Substitutions in a minibinder against a Bacillales Asp/Glu/hydantoin racemase

Starting design, a 65-residue minibinder: MLEVYLRVPKGSEEGEKYAKKFEKFAKKYGKKNGYSLTEVTPFPYKFDDDDDDYVFIRFRLDPVK

Target, an Asp/Glu/hydantoin racemase from Bacillales: MRKKVACLHAHYSNIQYIEQAFQSAEDIEILHFVDPGVIQHVSKGSDGLARKVKEQIEWIISCDVDAILITCTNYIALLEDETLFDPSIPIIKIDEPYFESICKQQPQFILFTNPATVEGTMARLHQYAKHQGVSVDVEGKIIEHTFNLIMQGKKEAYDDAILRALHTLSAEEKSISVAQLSMVDAAQRFEDHTAITILHPLKSLVDIVKSTIK

Predicted complex (target, then binder):
């Protein structure tokens, strides 16, 4: 009997990355839920957004799913302060398996292409490490002038810029990760050509999901 | 099969534009990956706490042979 995992996205572009990660997991059925409310209503304040995210999660639970995977960092942040929200099924936060892997492989470079995500991601990593009782030795690096390429639909140029940055950094003695789902294809290409491991949000995701929904 | 539920504000021009952008994305994604878009249907979302401000749209993509 196939287990059902609901994926809650803010933007539909993340569907492709989840589908790619789970394409060989024949025992898991993925249902996607896209709610762009966070992107469209940032000015409404966090209380209004938190209620809308909780309403969406409650609806998803009523669809008879075994777990919810949240891919939007802003939805995750809104839910972490809600001690009264106790859902009846597991909520899997896409960034936590990635943060756990980083904590086990330090010192580490963490690569970004979107400057807007750096502060939030680094803050959540430090918070996660603090809760685990682990010190972090990480350095965030922005690959300059690259995020606009993917926004313009220039995926090949985007991937090539990330590959060049990975090759440059691989000459140093730190482990390397990429922080954004859009960077995973380039990271996997680099791994295939060099046999150097690059951490990313999708690397252990399927295994974590399977262990959670037992 | 790929199943997606999109939630957009009811009667919203921005929501309608987003739904059209998603439909274009779904067709392009399907063509690239061996799927066809077989369903675009407003989905009833009525629960005990009715949310009349939104509509859910179900998109279904099925494998092509």
């Amino acid at each position: 009997m196939r287990k059902k995992v609901a994926c809650l996205h803010a933007h539909y572009s993340n569907i492709q990355y989840i589908e790619q990660a789970f394409q060989s997991a024949e025992d898991i059925e993925i249902l996607h839920f896209v709610d762009p409310g966070v992107i469209q209503h940032v000015s409404k304040g966090s209380d209004g957004l938190a209620r809308k995210v909780k309403e969406q999660i409650e609806w998803i639970i009523s669809c008879d799913v075994d777990a919810i995977l949240i891919t939007c960092t802003n939805y995750i942040a809104l839910l972490e302060d809600e001690t009264l929200f106790d859902p009846s099924i597991p909520i899997i936060k896409i960034d936590e398996p990635y943060f756990e892997s980083i904590c086990k492989q330090q010192p580490q470079f963490i690569l970004f292409t979107n400057p807007a995500t750096v502060e939030g991601t680094m803050a959540r990593l430090h918070q996660y490490a603090k809760h685990q009782g682990v010190s972090v030795d990480v350095e965030g690096k922005i690959i300059e002038h690259t995020f606009n390429l993917i926004m313009q639909g220039k995926k090949e140029a985007y991937d090539d810029a990330i590959l060049r940055a990975l090759h440059t950094l691989s000459a140093e003695e730190k482990s390397i990760s990429v922080a954004q789902l859009s960077m995973v294809d380039a990271a996997q290409r680099f791994e295939d050509h060099t046999a150097i491991t690059i951490l990313h949000p999708l690397k252990s995701l399927v295994d974590i999901v399977k262990s959670t929904i037992k | 099969m790929l199943e997606v539920y999109l939630r957009v504000p009811k009667g919203s021009e921005e929501g309608e534009k987003y739904a059209k952008k998603f439909e274009k994305f779904a067709k392009k994604y399907g063509k690239k990956n061996g799927y066809s878009l077989t369903e675009v249907t407003p989905f009833p979302y009525k629960f005990d706490d009715d949310d009349d401000d939104y509509v859910f749209i179900r998109f279904r993509l099925d494998p092509v042979k």

The binder's first strand pairs with a target strand, with E3, F5's forerunner Y5 and R7 making backbone hydrogen bonds to target H32 and V34. R7 also forms a salt bridge with target D35. On one side, the binder's first helix lays Y18, K21, F22 and F25 against target Y12. On the other, binder Y5, F43, F47 and F56 gather around target W59.

Structures and effects alike are computed, with nothing measured in the lab. Each candidate is compared with the parent, the best design so far. Residues are the binder's unless marked as the target's.

1. The M1->N and Y29->T substitutions reduce predicted affinity for the target. M1 only grazes target E29, while Y29 rests on target Q16. Neither replacement keeps a steady contact, and L2 loses target I15. Threonine is probably too short to reach the surface that the tyrosine ring covers.

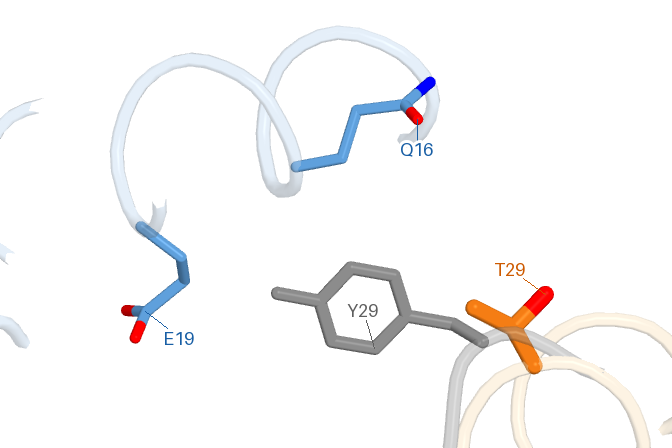
Y29->T beside target Q16 and E19, with the old side chain gray, the new one orange and target residues blue. Here and below, any dashes link polar atoms that lie close in one sampled model; the text goes by what most predictions agree on, which may be fewer bonds.

2. Should F25->V and F47->V be made, recognition of the target is expected to deteriorate sharply. In the parent, F25 lies against target Y12 and F47 against target W59. The candidate has no reliable binding pose, plausibly because it removes an aromatic contact from both sides of the paired strands.

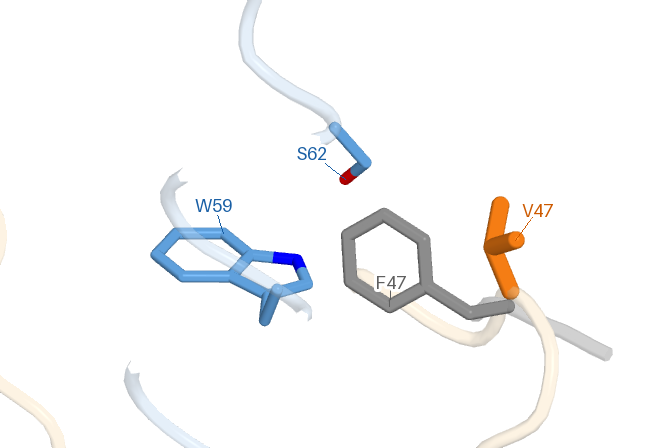
F47->V with target W59 and S62.

3. The Y29->E, F56->K variant's modelled affinity is far lower than the parent's. The rings that touch target Q16 and W59, respectively, give way to charged side chains, and no convincing pose emerges. Burying a lysine charge against tryptophan may be costly, though either substitution could be responsible.

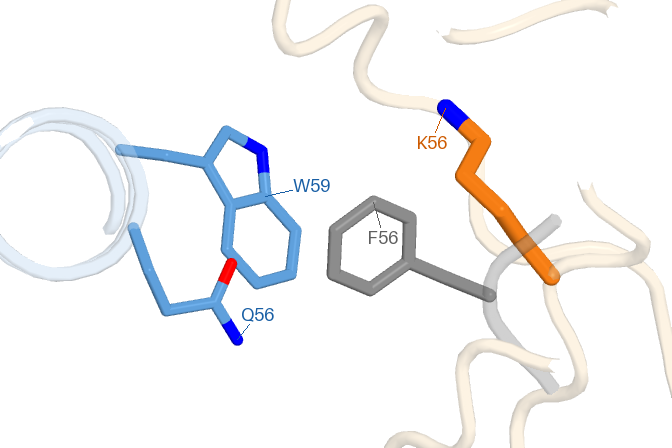
F56->K with target Q56 and W59.

4. Following E3->F and Y54->N, the binder is predicted to bind much less tightly. The parent's E3 bonds to the backbone of target H32, and Y54 leans on target K52. Phenylalanine would remove a like-charge pairing with target E29, but the candidate's placement is too uncertain to show what goes wrong.

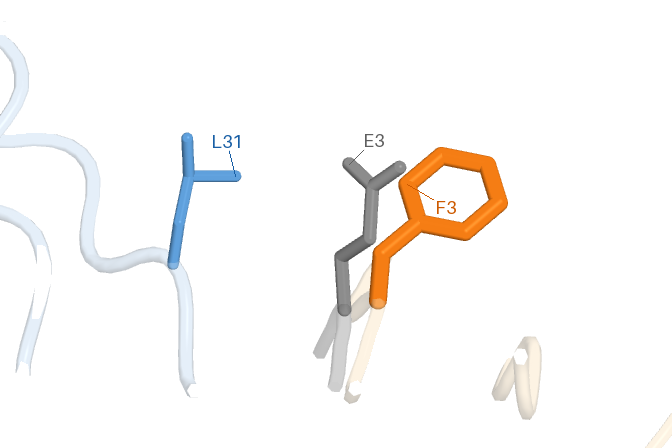
E3->F with target L31.

5. The F25->I and F47->Y substitutions greatly reduce predicted affinity. The phenylalanines contacting target Y12 and W59 are both replaced, and the complex cannot be placed with confidence. Position 47 stays aromatic this time, which casts suspicion on the smaller, branched residue at 25, although the added hydroxyl at 47 could also interfere.

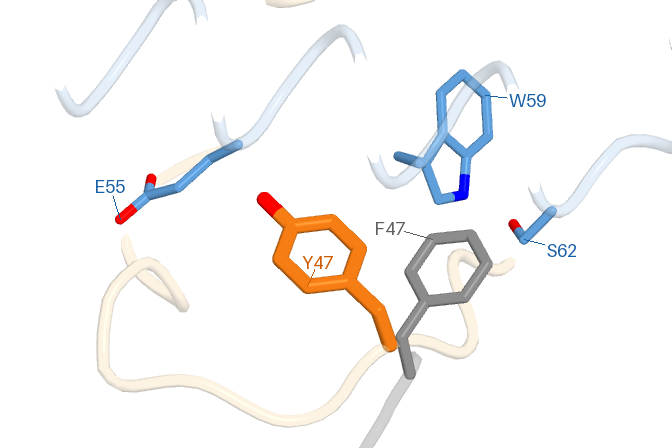
F47->Y with target E55, W59 and S62, the variant laid onto the parent's pose.

6. With Y5->F and F56->I, recognition of the target is expected to improve greatly. F5 keeps the backbone bonds to target H32 and V34 and the packing against target F33 and W59. I56 still touches target W59, and D50 comes near the like-charged target E55. These contacts do not explain the gain, but shedding a hydroxyl and trimming a ring may allow a snugger hydrophobic fit. This candidate becomes the parent.

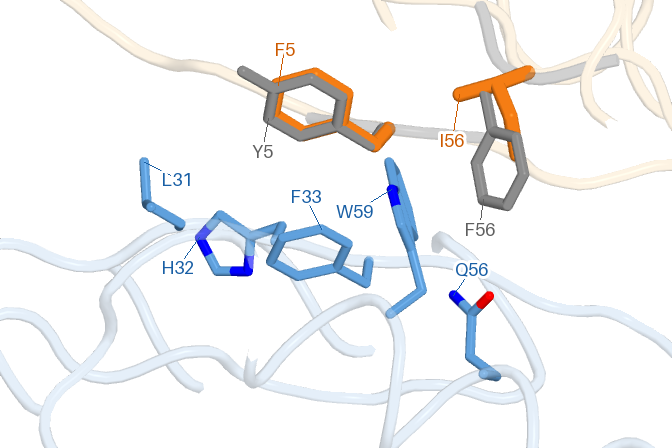
Y5->F and F56->I with target L31, H32, F33, Q56 and W59.

7. The V55->I, I56->L variant appears to have lower predicted affinity than the parent. Position 55 has no lasting target contact in either form. L56 still meets target W59, but F5 no longer does, and Y18 loses target V34. Side-chain shape seems to matter here, and isoleucine's branching may suit strand position 56 better.

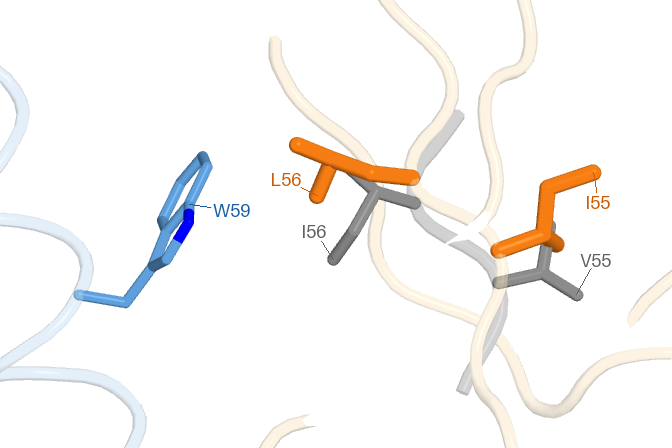
I56->L and V55->I with target W59.

8. Following K21->R and D50->I, the binder is predicted to bind far less tightly. Position 21 stays against target Y12. D50 lies by target E55 and forms salt bridges with target R51 and K52, whereas I50 turns to target W59. F43 also picks up that tryptophan, while F47 loses target E55. The added hydrophobic contact apparently cannot replace the charge pairing.

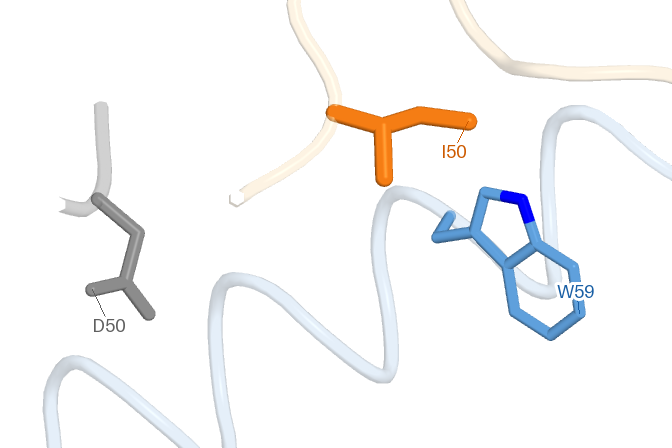
D50->I with target W59, the parent laid onto the new pose.

9. The Y29->H and D50->E substitutions sharply reduce modelled affinity. H29 keeps the contact with target Q16. E50 retains the charge but loses both salt bridges, only brushing target K52. The pose shifts: F5 leaves target W59, R7 stops packing against target Q56, and Y18 loses its bond to the backbone of target A10. Position 50 may need aspartate's short reach as well as its charge.

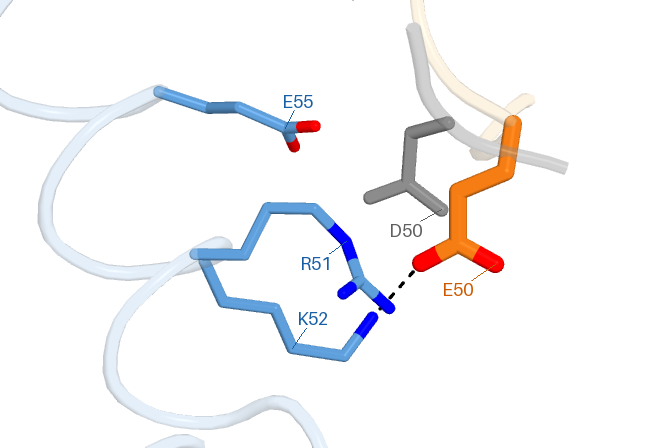
D50->E with target R51, K52 and E55.

10. Should P9->L and F25->W be made, recognition is predicted to improve. L9 settles against target Q40, which proline scarcely reaches. W25 keeps target Y12 and extends to target I15, although D50 loses its salt bridge with target R51. A broader ring covering more of this hydrophobic patch would fit the poor results with valine and isoleucine, but neither substitution is tested alone. This candidate becomes the parent.

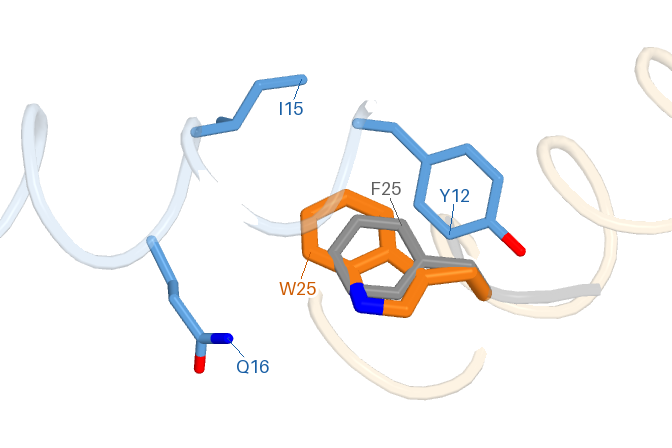
F25->W with target Y12, I15 and Q16.

11. The K21->E, F22->L variant's computed affinity is about the same as the parent's. Both new residues still touch target Y12, though L22 falls short of target I15 and L9 loses target Q40. Tolerance of the charge reversal suggests that position 21 contributes mainly through its aliphatic stem. The parent is kept.

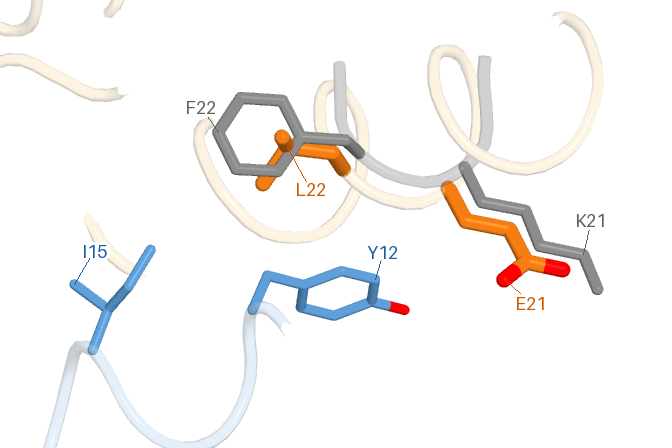
F22->L and K21->E with target Y12 and I15.

12. Following L2->F and V8->K, the binder is expected to bind less tightly. F2 keeps leucine's contacts with target I15 and E19 and adds target H32, while V4 gains target V34. V8 lightly touches target P36 and Q40, and K8 only the latter. The contacts offer no clear reason for the decline.

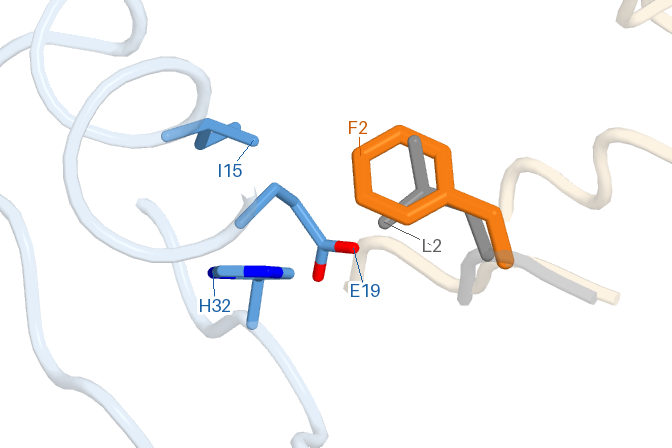
L2->F with target I15, E19 and H32.

13. The L2->D and K21->R substitutions greatly reduce predicted affinity. R21 still rests on target Y12. D2 gives up the packing against target I15 and E19 and puts a negative charge near target E29, while F22 loses target I15. Repulsion and lost hydrophobic cover are likely causes, though R21 appears in both this decline and that of candidate 8.

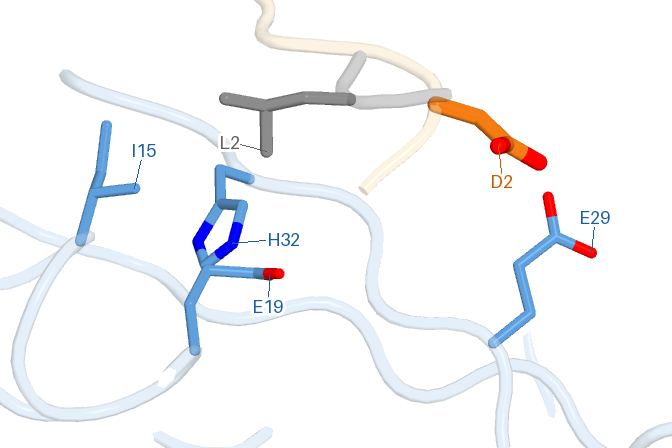
L2->D with target I15, E19, E29 and H32.

14. With L6->F and F47->L, recognition is expected to deteriorate. F6 adds target Y12 and P36 to leucine's contact with target V34. L47 keeps target W59 but trades target E55 for E58. Y18 gains a hydrogen bond to target H11 and W25 reaches target Q16, yet Y18 loses target V34 and L9 loses target Q40. The larger ring at 6 may crowd Y18, or leucine may cover the tryptophan less well.

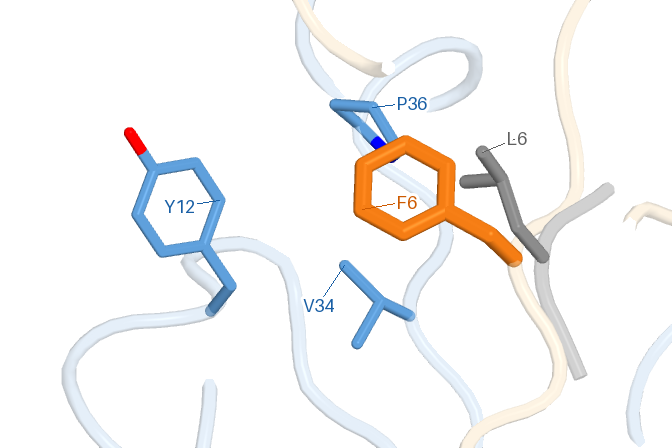
L6->F with target Y12, V34 and P36.

15. The Y29->H, D52->G variant has lower modelled affinity than the parent. H29 again touches target Q16. Glycine removes the salt bridges from D52 to target K44 and K52, and K21 slips off target Y12. The missing loop charge is a plausible cause, although histidine's effect is never isolated.

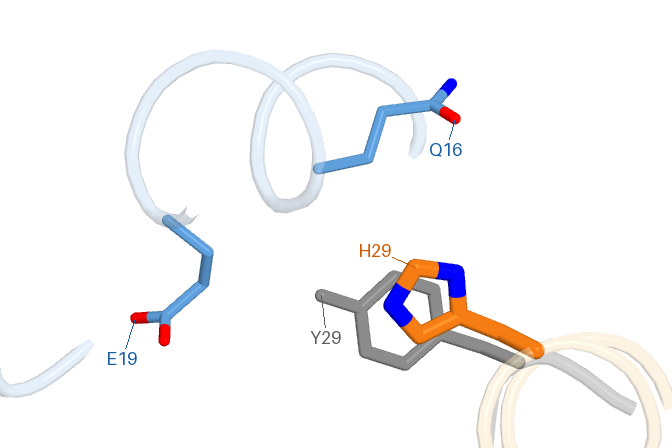
Y29->H with target Q16 and E19.

16. Following E3->A and Y54->R, the binder is predicted to bind less tightly. A3 preserves the backbone bond to target H32. Whereas Y54 only skims target K52 and E55, R54 forms a salt bridge with target D35, a hydrogen bond with target H41 and a contact with target G37. D49 pairs with target K52, and D48 makes a backbone hydrogen bond with the like-charged target E55. However, R7 loses its bond to the backbone of target K52, and L9 leaves target Q40. R54 may compete with R7, which already engages target D35.

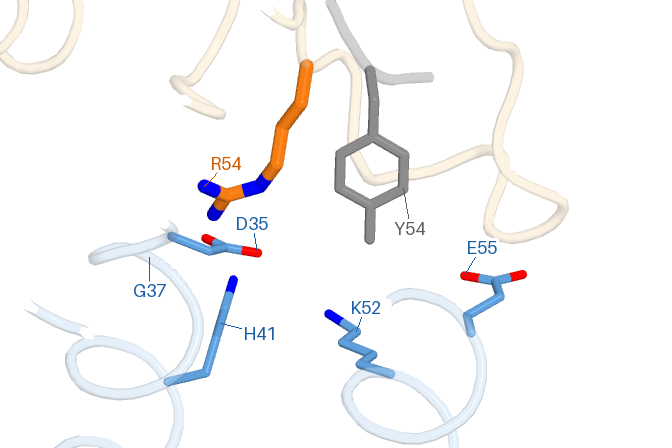
Y54->R with target D35, G37, H41, K52 and E55.

17. The L2->F and Y18->F substitutions reduce predicted affinity. F2 again adds target H32. F18 stays against target H11, Y12, V34 and P36, but loses target I39 and the hydrogen bonds to the backbone of target A10 and Y12. K21 also loses target Y12, and F22 loses target I15. The tyrosine hydroxyl probably anchors the helix, though F2 also accompanies the decline in candidate 12.

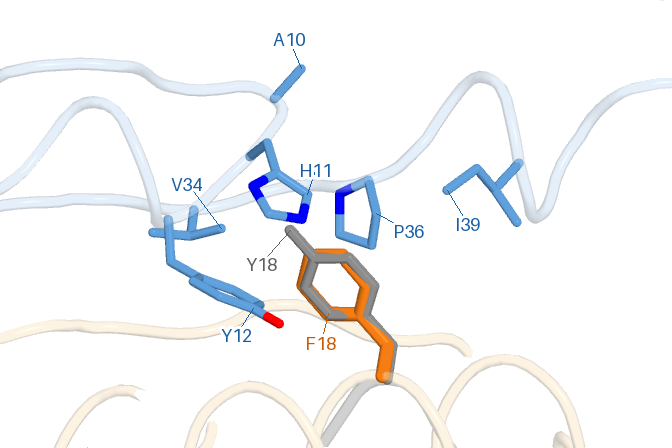
Y18->F with target A10, H11, Y12, V34, P36 and I39.

The best design is candidate 10, carrying Y5->F, F56->I, P9->L and F25->W. Its modelled interface is confident, and it is predicted to bind far better than the starting design.

Final sequence: MLEVFLRVLKGSEEGEKYAKKFEKWAKKYGKKNGYSLTEVTPFPYKFDDDDDDYVIIRFRLDPVK

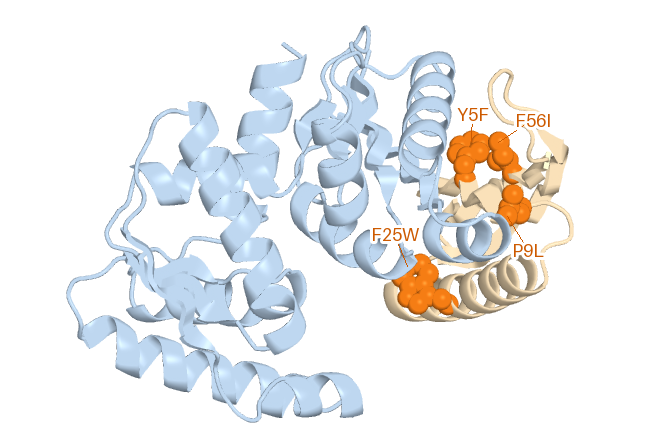
The final complex, with the target pale blue, the binder pale orange and side chains that differ from the start as orange spheres.

The predictions favor a binder that pairs a strand with target H32 and V34 and covers the hydrophobic patch on each side. Because substitutions come in pairs, individual preferences remain inferences. Around target W59, the favored set is F5, F47 and I56. Around target Y12 and I15, it is leucine at 2 and 6, a broad ring at 25, and Y18 with its hydroxyl available to the target backbone. Y29 covers target Q16 at the edge, while positions 21 and 22 tolerate glutamate and leucine together.

The favored charges are R7 against target D35 and short aspartates at 50 and 52, facing target K52 and, for D52, target K44. The predictions argue against charge at 2 or 56, small branched residues at 25, replacing the loop aspartates, and extra bulk or a second arginine that adds contacts while disturbing existing ones.